Student: An isoleucine stands out on a helix of our target, a STAS domain-containing protein from Trebonia sp. How does this 63-residue minibinder meet it?

The target is: MNTDPPSTGSDSLAFSVSREAGYAVLSVAGNIDTGTEQRFRDALASVLAHGAPRIVVDLSRVAFMSSAGVGVLMGVRRVLADAGGSLVLASPHGEVAQVLSITGVAEVIPVAASVADAVAALGS

The starting binder is: MSKFFKFFLNNPKKRKAFEDHYEKAVKRFGTPKKVLLESDDDTLDEFLEYVDEFQREFKRRFR

This is the structural model for those sequences.
Amino acid sequence: MNTDPPSTGSDSLAFSVSREAGYAVLSVAGNIDTGTEQRFRDALASVLAHGAPRIVVDLSRVAFMSSAGVGVLMGVRRVLADAGGSLVLASPHGEVAQVLSITGVAEVIPVAASVADAVAALGS
Amino acid sequence: MSKFFKFFLNNPKKRKAFEDHYEKAVKRFGTPKKVLLESDDDTLDEFLEYVDEFQREFKRRFR
């Protein structure tokens, strides 16, 4: 495989980025918790620094997300909103979907069933 | 009510657990949307830690 592979650090969290015209997709695999929060924050900060006005976070390969991940997502949402951009979450499932529901994040960050649906929501 | 929240409430026991948590959280912190958008960092951190405790308990209870 010669696609941008997920980064493998000492933690069980990996990323890849797909940059498109007008948006980026950050694909995340593993667990988002207090031990990996900074890596998640850094990955999103890098996407923001490259100037993507619209970001999809693909959660399809994320098995667990603690509230630390919610904090990161809320921070990114604020930065994008201030810049006239937007953030959409794609394909949360299981415990990730539960935490997004419990925290109320799904009421303030759009959630889509797939990356394709998330990208369509960006075009609206 | 979020469409997302309704999707995960099709199991009556799981739904009741979420509803009980939601009621307690609202009583202590206010609505989750209001907490997420309007709270200072300390209150937000407390809320998120409260949710983490529920998430751990939920996982143990419904494994």
């Amino acid at each position: 495989m010669n696609t941008d592979p997920p980064s493998t650090g000492s933690d069980s969290l990996a990323f890849s980025v797909s940059r498109e015209a007008g948006y980026a997709v950050l694909s995340v695999a593993g667990n988002i918790d207090t031990g990996t929060e900074q890596r998640f924050r850094d990955a999103l900060a890098s996407v923001l620094a490259h100037g993507a006005p619209r970001i999809v976070v693909d959660l399809s390969r994320v098995a667990f997300m603690s509230s630390a991940g919610v904090g990161v997502l809320m921070g990114v949402r604020r930065v994008l909103a201030d810049a006239g951009g937007s953030l959409v979450l794609a394909s949360p499932h299981g415990e990730v979907a539960q935490v997004l529901s419990i925290t109320g994040v799904a009421e303030v960050i759009p959630v889509a069933a797939s990356v394709a649906d998330a990208v369509a929501a960006l075009g609206s | 009510m979020s469409k997302f929240f309704k999707f995960f409430l099709n199991n009556p026991k799981k739904r009741k657990a979420f509803e009980d948590h939601y009621e307690k959280a609202v009583k202590r912190f206010g609505t989750p949307k209001k907490v997420l958008l309007e709270s200072d960092d300390d209150t937000l951190d407390e809320f998120l830690e409260y949710v983490d405790e529920f998430q751990r308990e939920f996982k143990r209870r419904f494994r």

Tutor: That is the target's Ile102, surrounded by the binder's Phe18, His21, Val51 and Phe54. All structures and outcomes here are computed, with no experiment behind them. Each trial makes swaps in the binder and is compared with the current lead, initially this starting design.

Student: Following Phe54 to Leu and Phe58 to His, how does the binder compare?

Tutor: It is predicted to bind worse. In the lead, these helix 4 rings rest on the target's Ile102 and Gln98 respectively. Smaller replacements may cover them less well, but the variant has no reliable pose to show it.

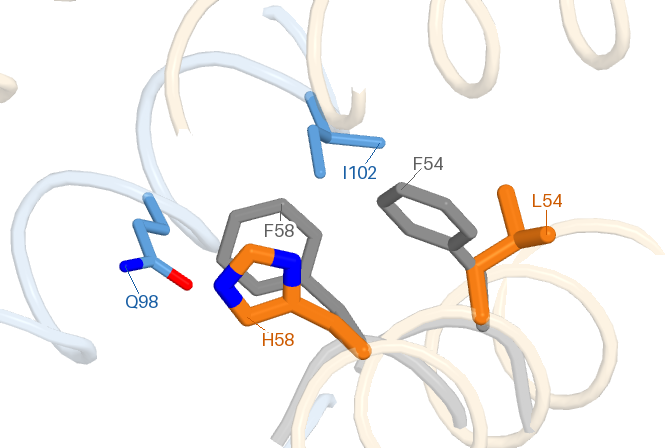
Phe54 to Leu and Phe58 to His, with old side chains gray, new ones orange, and target Gln98 and Ile102 blue. Only one of the repeated predictions is pictured each time, with dashes for its possible hydrogen bonds; the text goes by what most predictions agree on, which may be fewer bonds.

Student: What happens to binding with Phe5 to Asn and Phe47 to Ser?

Tutor: Predicted binding decreases sharply. The binder's Phe5, in helix 1, lies against target Ser101, and its Phe47, in helix 4, against target Thr103. Small polar groups probably give up that packing, though their placement is uncertain.

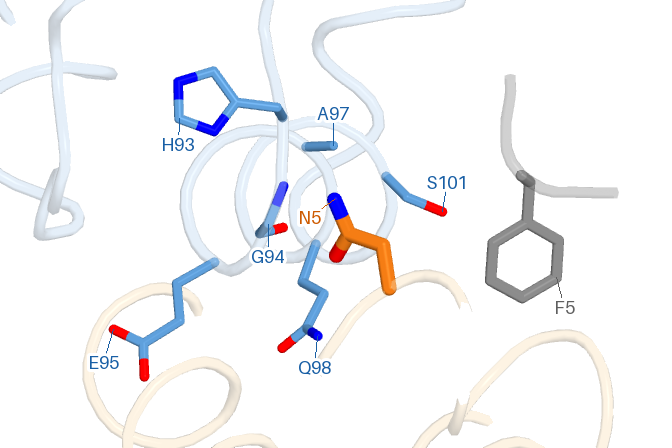
Phe5 to Asn, overlaid on the earlier pose, near target Ala97, Gln98 and Ser101.

Student: Do Ser2 to Glu and Phe4 to Met favour or disfavour binding?

Tutor: Neither, by the prediction, so the lead stays. In helix 1, position 2 loses a glancing touch on target Glu107. Position 4 trades the target's Val111 for its Ser101, which binder Phe5 leaves, so gains and losses may cancel.

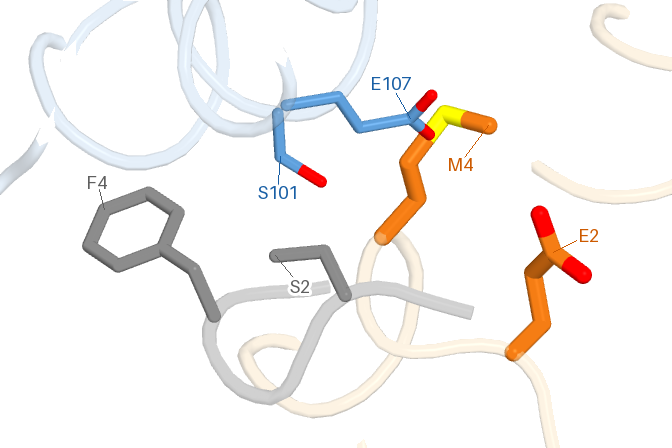
Ser2 to Glu and Phe4 to Met, with the old binder overlaid on the new pose, near target Ser101 and Glu107.

Student: Which way does affinity move with Leu36 to Met and Leu48 to Gln?

Tutor: Downward, in the model. Binder Leu36, in helix 3, nestles against target Met74, Gly104 and Val105. Binder Leu48, in helix 4, meets target Val70 and Ser67, with a backbone hydrogen bond to the latter. Polar glutamine may suit that spot poorly, but the new contacts are unresolved.

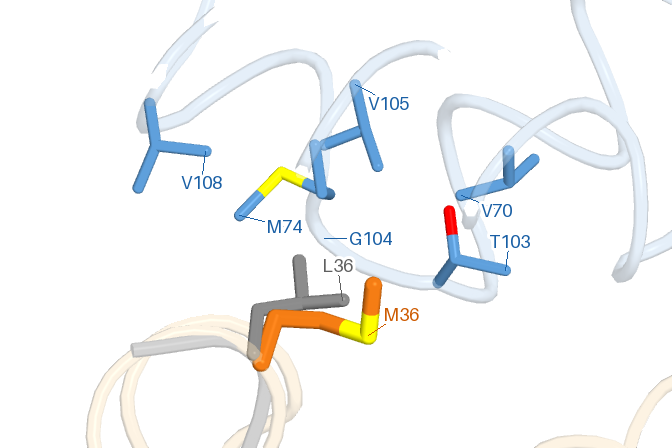
Leu36 to Met beside target Met74, Gly104 and Val105.

Student: Is the variant with Phe5 to Thr and Phe58 to Arg likely to gain or lose affinity?

Tutor: It is expected to lose affinity. The rings covering target Ser101 and Gln98 are gone, and no dependable pose emerges. Polar replacements plausibly lack the flat, greasy surface they offered.

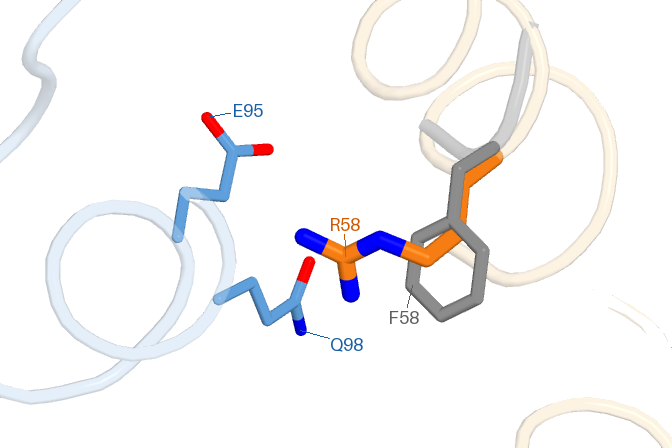
Phe58 to Arg, overlaid on the earlier pose, near target Glu95 and Gln98.

Student: After Pro32 to Lys and Glu49 to Leu, how does binding compare?

Tutor: It is predicted to be far worse, with no clear docking. Binder Pro32, in helix 3, only grazes target Ile102, Thr103 and Gly104, and binder Glu49, in helix 4, just brushes target Ser67. Such light contacts don't explain the drop; the binder's own fold may suffer.

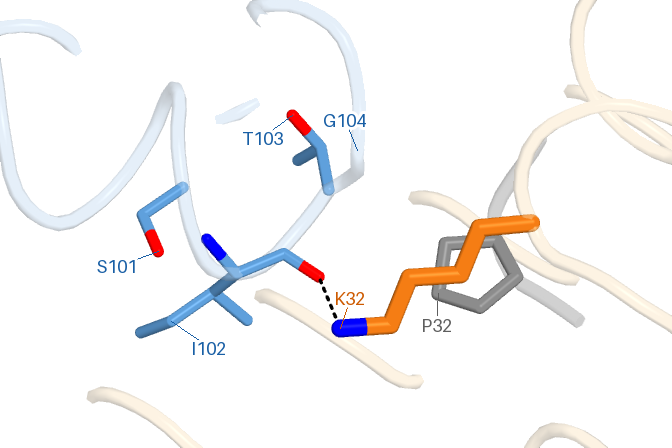
Pro32 to Lys near target Ile102, Thr103 and Gly104.

Student: What do Leu36 to Val and Phe58 to Gln do to binding?

Tutor: Computed binding decreases. Shorter valine may fall short of target Met74, while glutamine removes the ring from target Gln98. Without a trustworthy pose, both remain inferences.

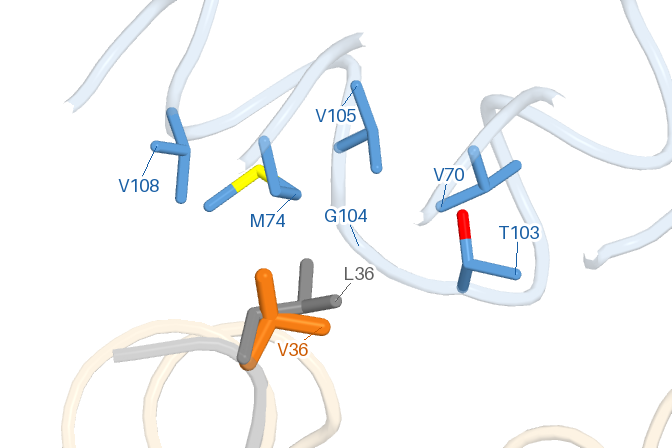
Leu36 to Val beside target Met74, Gly104 and Val105.

Student: Are Phe18 to Val and Phe47 to Ile favourable or unfavourable?

Tutor: They are predicted to disfavour binding. Binder Phe18, in helix 2, leans on target Gln98 and Ile102, while Phe47 covers target Thr103. The new arrangement is uncertain, but both replacements remain hydrophobic, suggesting that size or shape matters too.

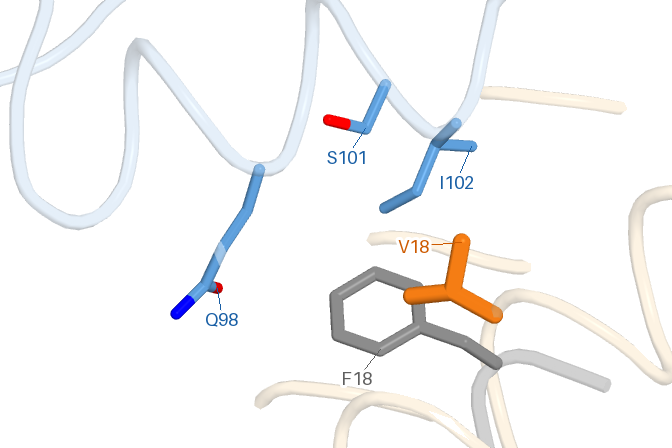
Phe18 to Val near target Gln98, Ser101 and Ile102.

Student: Where does affinity go with Leu36 to Ile and Phe47 to Arg?

Tutor: Steeply downward in the prediction, and the binder finds no settled position. Arginine would bring charge where a ring meets target Thr103, and isoleucine's earlier branching may fit poorly by target Gly104. Either could be responsible.

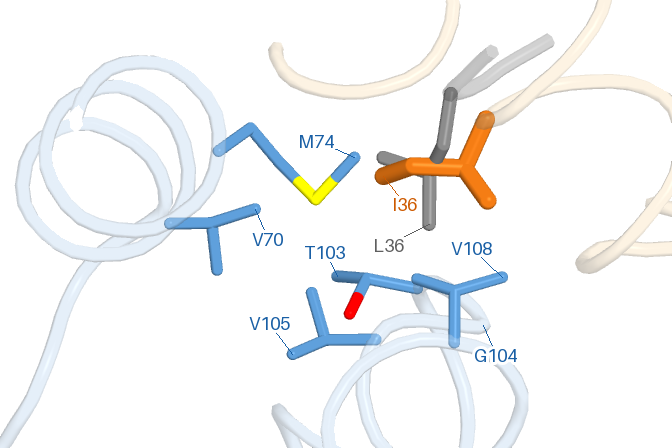
Leu36 to Ile beside target Met74, Gly104 and Val105.

Student: Would Asp52 to Glu with Phe54 to Glu gain or lose affinity?

Tutor: A loss is expected. Binder Asp52, in helix 4, hydrogen-bonds to both backbone and side chain of target Ser67, and longer glutamate may overshoot. The other swap would put charge against the target's greasy Ile102. Neither glutamate can be placed reliably.

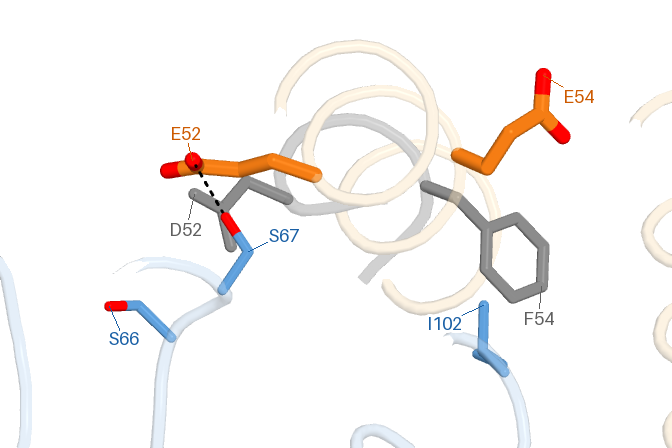
Asp52 to Glu and Phe54 to Glu near target Ser66, Ser67 and Ile102.

Student: Following Phe47 to Trp and Gln55 to Arg, how does the binder compare?

Tutor: It is predicted to bind better, and becomes the current lead with both swaps. Tryptophan keeps the packing on target Thr103 with a broader ring. Also in helix 4, arginine retains glutamine's contact with target Val99 and hydrogen bond to the target's Met65 backbone, and additionally reaches target Phe64. Either swap may contribute.

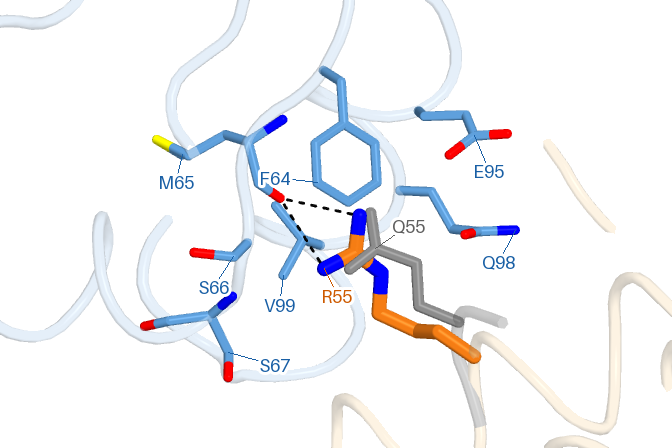
Gln55 to Arg near target Phe64, Met65 and Val99.

Student: What happens with Phe5 to Gln and Asp52 to Leu?

Tutor: Modelled binding decreases. In this lead, Phe5 has packing and a backbone hydrogen bond with target Ser101; glutamine holds no lasting contact. Leucine touches target Ser67, Val99 and Thr103 but forfeits aspartate's hydrogen bonds. Binder Leu48 and Arg55 lose theirs too, and extra packing elsewhere apparently cannot compensate.

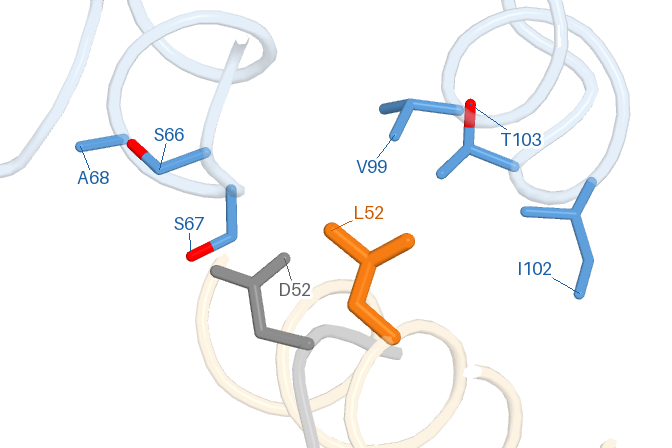
Asp52 to Leu near target Ser67, Val99 and Thr103.

Student: Do Phe8 to Leu and Leu48 to Ile favour or disfavour binding?

Tutor: They disfavour it, as computed. Position 8, in helix 1, loses its faint touch on target Gln98. Isoleucine stays against target Ser67 but loses the backbone hydrogen bond and the contact with target Val70, perhaps because it branches differently. Binder Arg55 also leaves target Phe64.

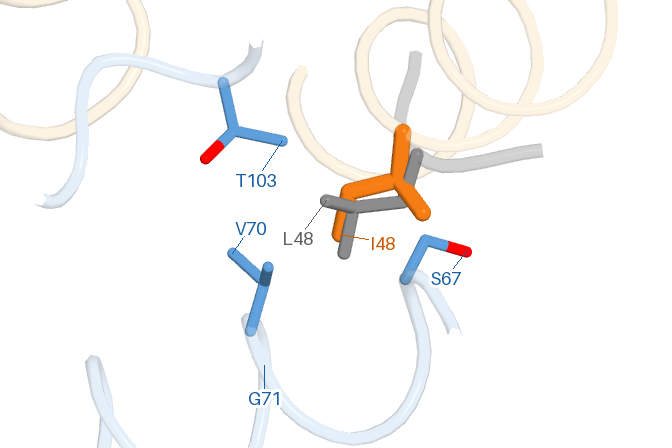
Leu48 to Ile near target Ser67, Val70 and Thr103.

Student: Which direction does affinity take with Phe5 to Leu and Leu36 to Phe?

Tutor: Predicted affinity falls a long way. A ring may crowd the spot leucine fills by target Met74, Gly104 and Val105, while position 5 loses its ring against target Ser101. There is no convincing pose to check either idea.

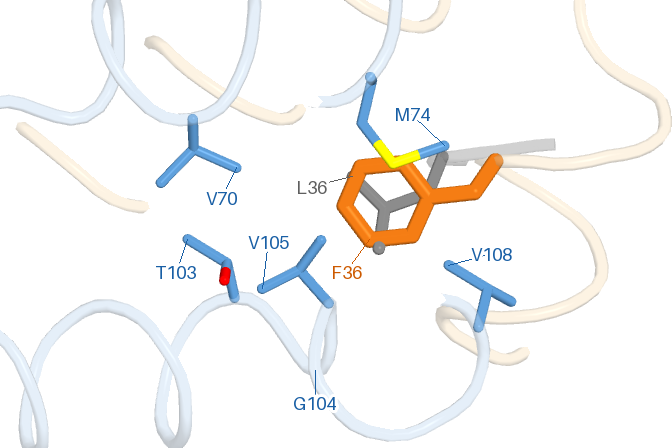
Leu36 to Phe beside target Met74, Gly104 and Val105.

Student: Is a gain or a loss likelier with Phe4 to Leu and Arg55 to Gln?

Tutor: A loss of affinity is predicted. The lead's Phe4 presses on target Ser101, which leucine merely skims. Glutamine keeps target Val99 but loses target Phe64 and the Met65 hydrogen bond. New contacts, from binder Lys33 to target Glu107 and binder Trp47 to the target's Thr103 backbone, seem insufficient.

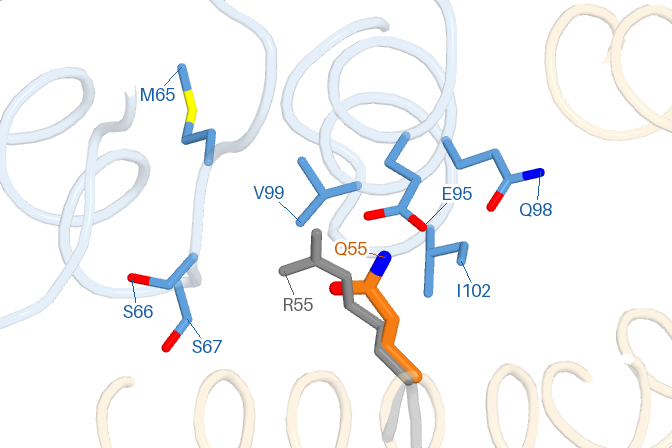
Arg55 to Gln near target Met65, Glu95 and Val99.

Student: After Phe4 to Met and His21 to Trp, how does the binder compare?

Tutor: It is predicted to bind far better, and both swaps are kept. In helix 2, tryptophan sits against target Ile102, which the lead's histidine hardly reaches. Methionine keeps target Ser101 and adds Ile102. Binder Phe8 joins that cluster as Phe18 leaves, and binder Trp47 hydrogen-bonds to the target's Thr103 backbone. Fuller burial of Ile102 is a plausible cause. The earlier neutral trial containing Met4 hints that Trp21 matters more, but neither swap is tested alone.

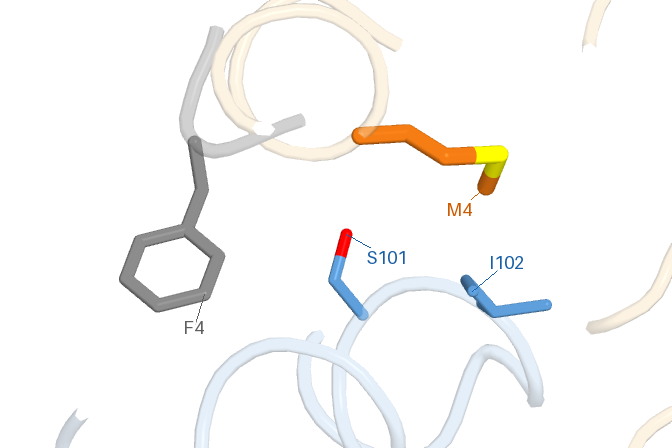
Phe4 to Met, with the old binder overlaid on the new pose, near target Ser101 and Ile102.

Student: Which design comes out best overall?

Tutor: This one, predicted to bind far better than the start, with a confidently modelled interface. It carries Phe4 to Met, His21 to Trp, Phe47 to Trp and Gln55 to Arg.

Its sequence is: MSKMFKFFLNNPKKRKAFEDWYEKAVKRFGTPKKVLLESDDDTLDEWLEYVDEFRREFKRRFR

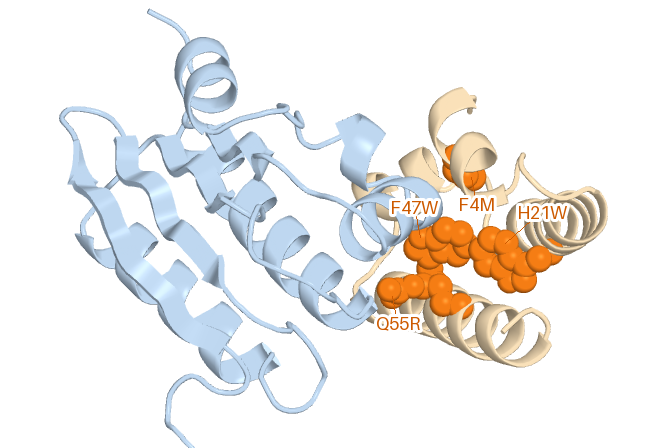
The whole final complex, with the target pale blue, the binder pale orange, and side chains that differ from the start as orange spheres.

Student: So what does this target want from a binder?

Tutor: The predictions favour large hydrophobic side chains around the target's Ile102, supplied by binder Met4, Phe8, Trp21 and Phe54, with Val51 alongside. They also favour an aromatic at binder position 47 over target Thr103, and leucines at 36 and 48 against target Met74 and Val70 respectively.

Polar contacts border that patch. The binder's short Asp52 hydrogen-bonds to target Ser67, its long Arg55 reaches target Phe64 and the Met65 backbone, and its Lys59 forms a salt bridge with target Glu95.

The predictions discourage trading the binder's rings at 5, 47, 54 and 58 for smaller or polar groups, reshaping those leucines, or replacing its Asp52. Even light contacts deserve care, as the binder's Pro32 and Glu49 suggest. Because the swaps come in pairs, each preference at a single position remains an inference.